# Shaping a minibinder around a tryptophan on methyltransferase H

A tryptophan sits at one edge of this site on ribosomal RNA large subunit methyltransferase H, offering a broad aromatic face to a binder. Beside it lie a greasy helical patch, a proline-bearing loop and a rim of charged residues.

Target sequence: MKCRLIATGERAPSWVAQGFAEYQKRLSHWMPLELVEIEPGLRGKGRDAQRATDDEGRRVLAALPKNAYVVALDVPGRPLSSEQLAQRMEHWRGQGRDLALLIGGPEGHSAEVLKSASESWSIGPLTLPHMLVRLIVAEQLYRAAAMLANHPYHRA

Starting minibinder, 93 residues: SPREEIMEAFEEFKERLKEMEEEFQGNKLAELFEQLKKALEEGDLEKAKRILEEIFRAKRIFEMAMRFMFKYFYEKIKALLEEMEEEEEEEEE

Here is the predicted structure of the unmutated complex.
């Protein structure tokens, strides 16, 4: 099973990109992780944030792998403990489909993107810097994979 | 110049460090502690356990992000210092 992480926002800070790459490499044996960055919509100077979010949503949907199992990262989505995420990852692997994980822009996902998702996942109640979310997701996926392999990383 | 690059890297590091501390230590962590207090007052132990887990998870996430940020800037500034030492040795010779 391959995973395409489709993240709104380009040119992450260098330290975020380095951290992401480290977990991407660690994940390569369990679940190859590919990052696809989505150009953010135009905001400010009288521009409508909803229109920007809708533009981002169209680009996200265009980036989906064919026949993907789609999971959206969304604040009102299902919160998962590390143990529950590991169980979901086993379920996703059992689908026989490639996985798409979606990270929205600052205002979240468009309604169209949310309607396309097979499930929604909440990484917690904290408001986090949006560009940091990709690093957090990669770490959380690795932590869950480490649990499935009984690797000591998950106990830290 | 390496000296200018070092100063720029240091100022960027300070700014990112401040941003990360404000995100973690701001109202967000305080809100979680207030929610925990409420759950305990209501006697809802399952909710209290979930909130406690979220506080601990937030701490772990913050520490992970800080570790990568410190490692990056340490290595970047160290490399620039080594480059500056090499240039000074060549100019003196």
């Amino acid at each position: 099973m391959k995973c395409r992480l489709i993240a709104t926002g380009e040119r992450a800070p260098s330290w975020v990109a380095q951290g992401f790459a480290e977990y991407q490499k660690r994940l390569s044996h369990w679940m190859p992780l590919e990052l696809v960055e989505i150009e953010p919509g135009l905001r400010g100077k009288g521009r409508d944030a909803q229109r920007a979010t809708d533009d981002e949503g169209r680009r996200v949907l265009a980036a989906l792998p064919k026949n993907a199992y789609v999971v959206a990262l969304d604040v009102p989505g299902r919160p998962l403990s590390s143990e529950q995420l590991a169980q979901r990852m086993e379920h996703w692997r059992g689908q026989g489909r490639d996985l798409a994980l979606l990270i929205g822009g600052p205002e979240g996902h468009s309604a169209e993107v949310l309607k396309s998702a097979s499930e929604s996942w909440s990484i917690g109640p904290l408001t986090l810097p949006h560009m940091l979310v990709r690093l957090i997701v990669a770490e959380q996926l690795y932590r869950a994979a480490a649990m499935l392999a009984n690797h000591p990383y998950h106990r830290a | 110049s390496p000296r200018e690059e070092i100063m720029e890297a240091f100022e960027e590091f300070k700014e990112r460090l401040k941003e990360m501390e404000e995100e973690f230590q701001g109202n967000k962590l305080a809100e979680l502690f207030e929610q925990l207090k409420k759950a305990l007052e209501e006697g809802d132990l399952e909710k209290a356990k979930r909130i406690l887990e979220e506080i601990f998870r937030a701490k772990r996430i913050f520490e992970m992000a800080m570790r990568f940020m410190f490692k990056y800037f340490y290595e970047k500034i160290k490399a620039l210092l080594e480059e500056m030492e090499e240039e000074e040795e060549e100019e003196e010779e």

The structures and effects described here were computed, with each predicted complex judged at its interface, and none was measured.

At the start, the binder's third helix ran across target W15, L132, L135 and I136. Its first helix and the following loop reached the target loop around P129.

## E23D + R67K

This pair was predicted to bind worse. Binder E23, in the first helix, had rested against target P129, while R67 in the third had hydrogen-bonded to target Y23. Both mutations kept the charge but shortened the reach. The variant could not be placed reliably, leaving the cause unclear.

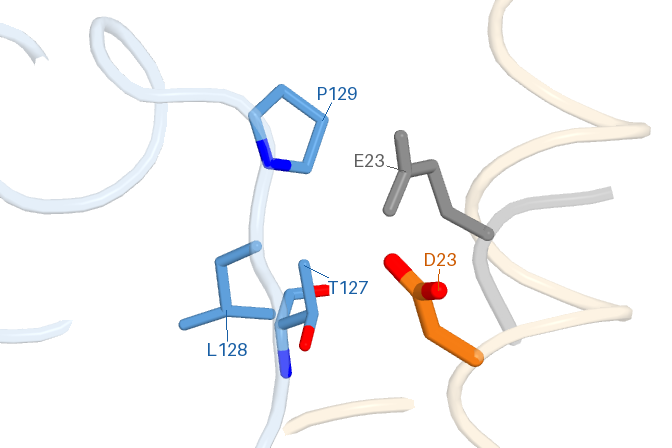
E23D near target T127, L128 and P129, with the old side chain gray, the new one orange and target residues blue. These views use one predicted model apiece and draw its polar contacts as dashes; the text goes by what most predictions agree on, which may be fewer bonds.

## M69I + F73L

Predicted binding was weaker with these third-helix mutations. Binder M69 had leaned on target W15, which F73 only grazed. Both replacements were still hydrophobic, but no dependable complex emerged to show what they did.

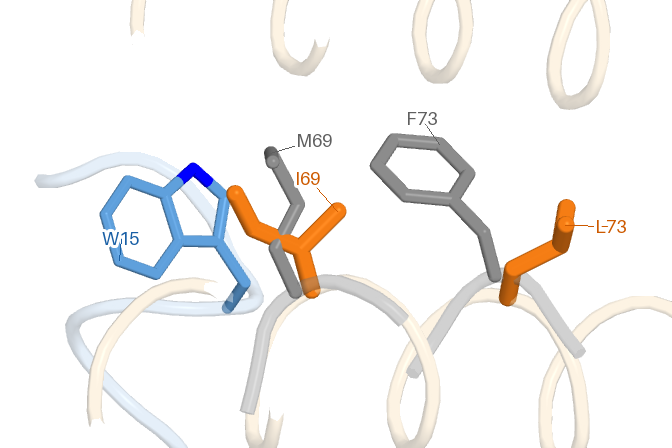
M69I + F73L beside target W15.

## F68H + M69I

This variant was predicted to bind far better and became the current lead. Binder F68 had lain against target G19, E22, Y23 and L135. Histidine gave up E22, reached W15 and hydrogen-bonded to Y23, while I69 stayed against W15. A ring with polar nitrogens plausibly suited this partly polar pocket, though neither mutation was tested alone.

Elsewhere, binder K71 gained a salt bridge to target E22, binder E75 hydrogen-bonded to target Q18, and binder R16 met target W15.

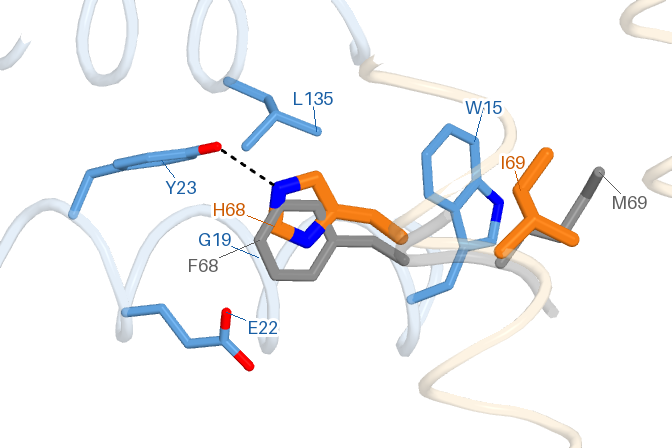
F68H + M69I among target W15, G19, E22, Y23 and L135.

## R57K + M64V

Predicted binding hardly changed, so the current lead stayed. In the binder's third helix, R57 had hydrogen-bonded to target Q140 and the I123 backbone. Lysine bonded to the backbones of L80 and I123 instead. Binder V64, shorter than methionine, kept target I136 and E139 but lost L135.

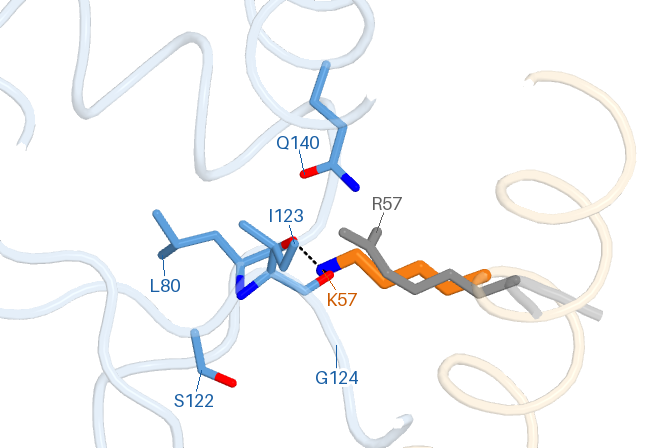
R57K near target L80, I123, G124 and Q140.

## E54T + A65F

Together these were expected to help, and both were carried forward. Binder position 54 touched target P125 before and after. Further along the third helix, A65 had reached only target W15 in the current lead, whereas phenylalanine also met L132, L135 and I136. Filling that hydrophobic space is the likeliest explanation, though T54 may have contributed.

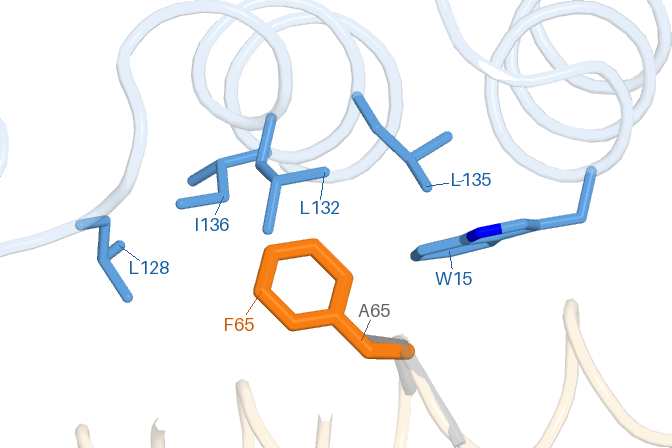
A65F amid target W15, L132, L135 and I136.

## F65P + I69R

Predicted binding fell sharply, and the variant had no trustworthy placement. Binder F65 had occupied the greasy patch, with I69 against target W15. Proline tends to disrupt a helix, and arginine brought charge to a hydrophobic contact, so either could have been responsible.

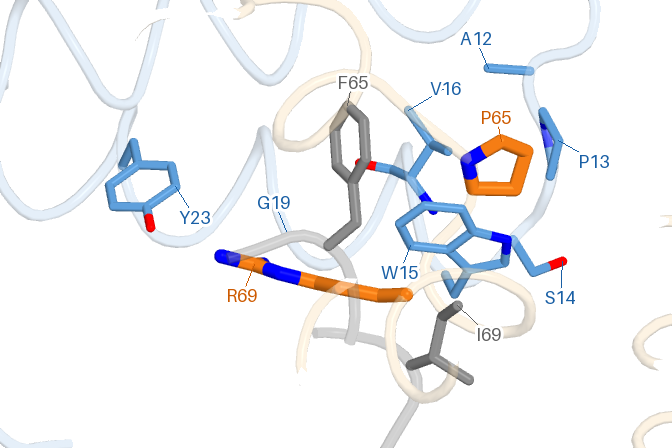
F65P + I69R laid onto the earlier design's pose, near target S14, W15 and V16.

## R16Q + R60Q

These mutations left predicted binding about level and were not kept. Binder Q16, in the first helix, still touched target W15 and added a hydrogen bond to it. Binder R60, in the third, had formed a salt bridge with target E139 while sitting near the like charge of R143. Glutamine made no lasting contact, perhaps shedding attraction and repulsion together.

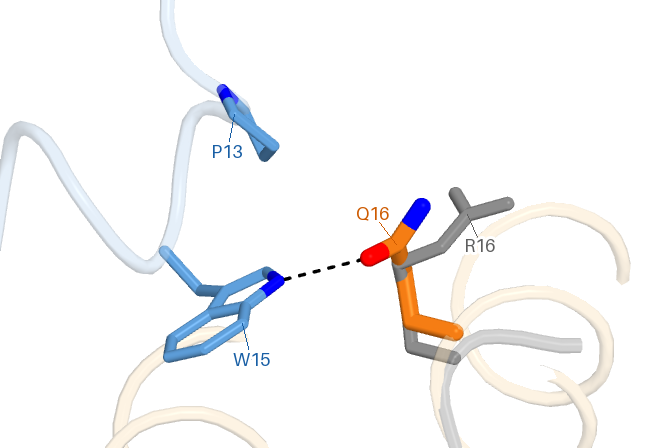
R16Q beside target P13 and W15.

## K28R + F65W

This combination was predicted to destabilize the complex severely. Binder K28, in a loop, had hydrogen-bonded to the backbone of target T127, but arginine only brushed P125. Binder W65 kept target W15 and L132 and reached P129, while losing L135 and I136. The larger ring may not have fitted where phenylalanine did. New loop contacts from binder N27 evidently did not compensate.

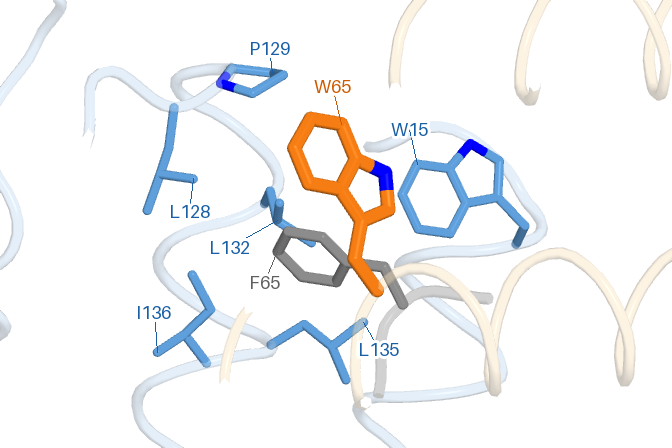
F65W with target W15, P129, L132, L135 and I136.

## R16N + R60Y

Predicted binding was stronger, making this the current lead. Binder N16 remained against target W15. Binder Y60 lay against target E139 and R143 and hydrogen-bonded to both. A neutral ring with a hydroxyl can engage opposite charges without the repulsion arginine faced, which probably helped, although N16 changed alongside it.

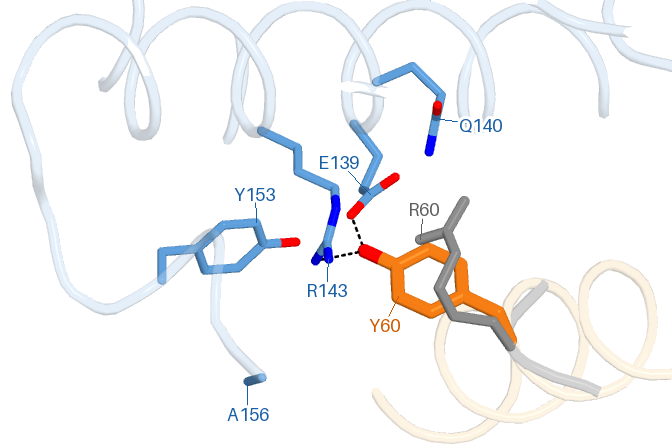
R60Y near target E139, Q140 and R143.

## Y60F + H68L

This pair was expected to hurt, and the current lead held. Binder F60 still lay against target E139 and R143, but had no hydroxyl to bond with them. Binder L68 kept target W15, G19 and L135 while losing Y23. Binder R67 picked up bonds to target E22 and Y23, but M64 slipped off target L135 and I136. The lost hydrogen bonds and looser packing may both have mattered.

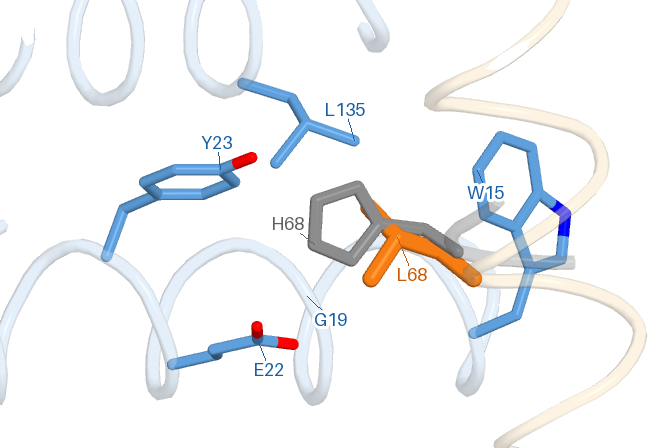
H68L among target W15, G19, Y23 and L135.

## A58L + Y72T

The variant with these third-helix mutations was predicted to bind worse. Binder L58 touched target L126, as alanine had. Binder Y72 had covered target S14, W15 and Q18, whereas threonine lost S14 and hydrogen-bonded to Q18. Binder H68 also left target W15, suggesting that thinner coverage of the tryptophan outweighed the new bonding.

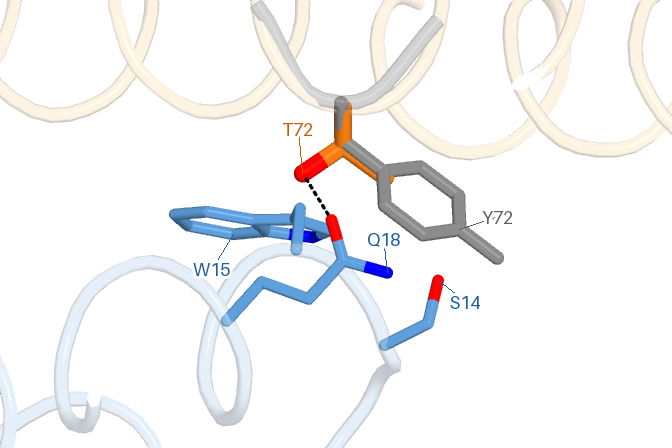
Y72T beside target S14, W15 and Q18.

## K28Y + K71R

Here too, predicted binding was weaker. Binder Y28 traded lysine's bond to the target T127 backbone for contact with L126. Binder R71 kept the salt bridge to target E22 and was no longer close to R26. Binder F24 and A58 lost touch with target L128 and L126, respectively, so a looser hold on that loop may explain the result.

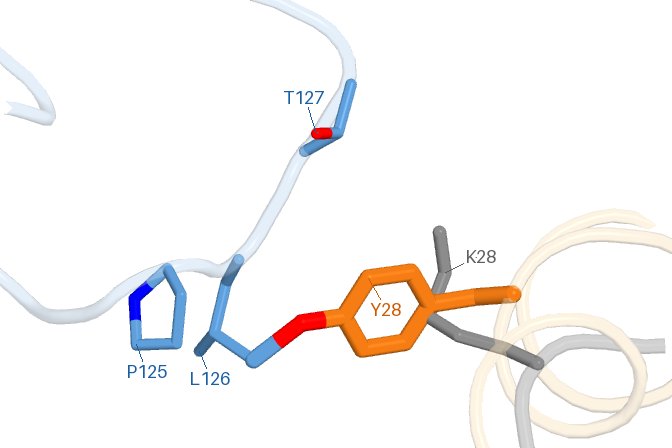
K28Y near target P125, L126 and T127.

## E23N + R57M

These made little predicted difference and were set aside. Binder N23 still met target P129. Binder M57 exchanged arginine's contact with target P79 and its bond to the I123 backbone for contact with G124. Binder K28 lost its bond to target T127 as well, suggesting that neither backbone bond was essential.

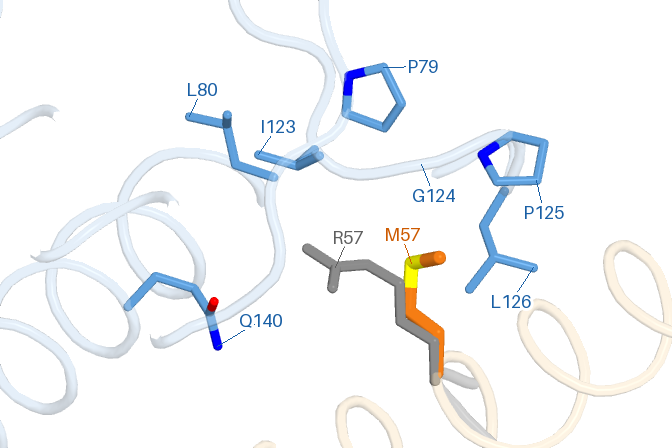
R57M near target P79, I123 and G124.

## F24M + R57L

This pair was predicted to destabilize the complex. Binder F24, in the first helix, had rested on target L126 and L128, but methionine found no stable partner. Binder L57 met target G124 and L126 without arginine's backbone bond. Since methionine had been tolerated at 57, losing the F24 ring is a reasonable suspect. Binder M20 and A58 also lost target contacts.

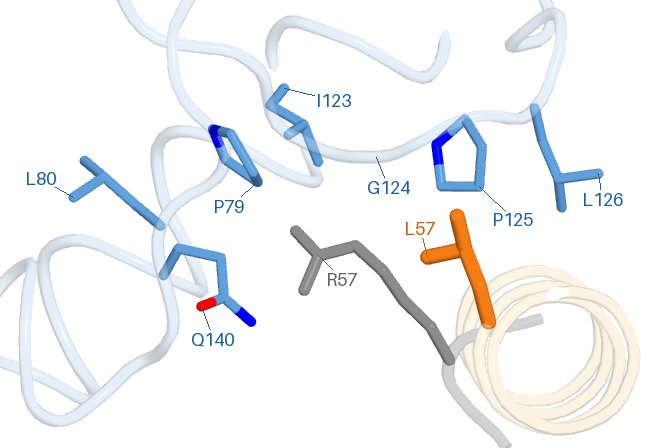
R57L near target I123, G124 and L126.

## E12F + Y60F

Far weaker binding was predicted, with no reliable arrangement of the complex. Binder E12, in the first helix, had only skimmed target S14, while Y60 had bonded to target E139 and R143. An earlier variant with F60 had still docked, so the missing hydroxyl alone seems unlikely to explain the collapse.

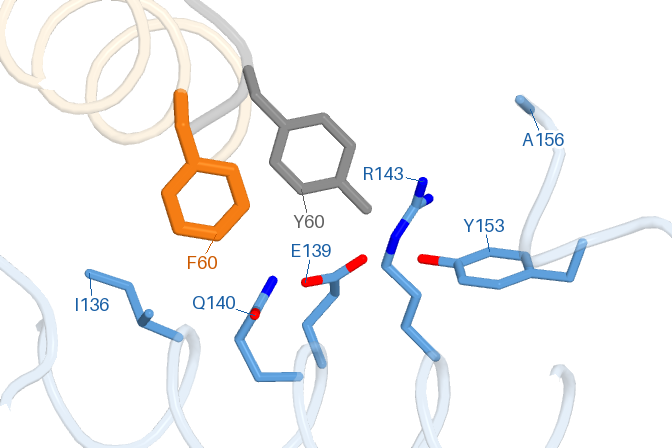
Y60F laid onto the earlier design's pose, near target E139 and R143.

## L32R + E75N

This variant was predicted to bind better and was kept. Binder position 32, in the second helix, went from grazing target L126 to grazing P125. In the third helix, N75 gave up glutamate's hydrogen bond to target Q18. Those contacts do not explain the gain.

Elsewhere, binder N27 settled against target L126 and T127 and took over K28's bond to the T127 backbone, while binder F24 left target L128.

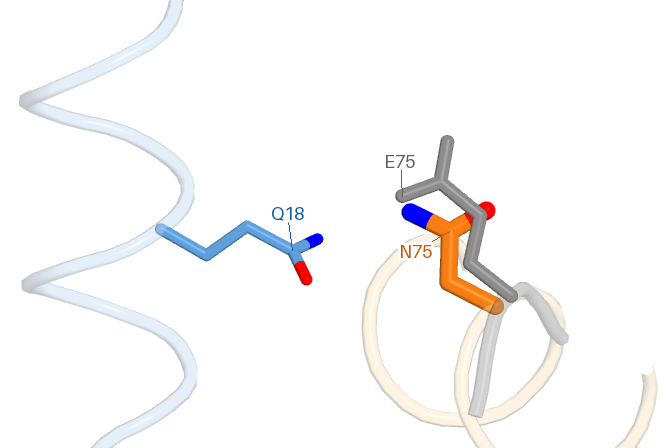
E75N beside target Q18.

## The final design

That last variant was the best overall, with a confidently modelled interface and far stronger predicted binding than the start. It carried R16N + L32R + E54T + R60Y + A65F + F68H + M69I + E75N.

Final sequence: SPREEIMEAFEEFKENLKEMEEEFQGNKLAERFEQLKKALEEGDLEKAKRILETIFRAKYIFEMFMRHIFKYFYNKIKALLEEMEEEEEEEEE

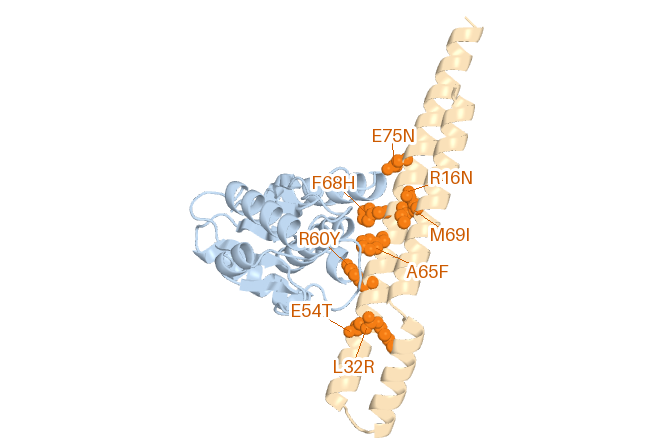
The final complex, with the target pale blue, the binder pale orange and side chains that differ from the start as orange spheres.

## What this target wants

The predictions favor a helix that covers target W15 and the neighboring hydrophobic patch. Phenylalanine at binder position 65 spanned target W15, L132, L135 and I136, supported by binder I61 and M64. Binder M20, I69 and the broad ring of Y72 also surrounded the tryptophan.

At the polar edges, the predictions favor rings that can hydrogen-bond: binder H68 against target Y23, and binder Y60 against target E139 and R143. A positive side chain at binder 71 paired with target E22. Along the target's L126–L128 loop, binder N27, A58 and F62 supplied the final contacts, while position 57 tolerated lysine or methionine.

Because mutations came in pairs, the cautions are inferences. The predictions argue against proline or tryptophan at binder 65, charge at 69, a small residue at 72, and removing the hydrogen-bonding groups at 60 and 68.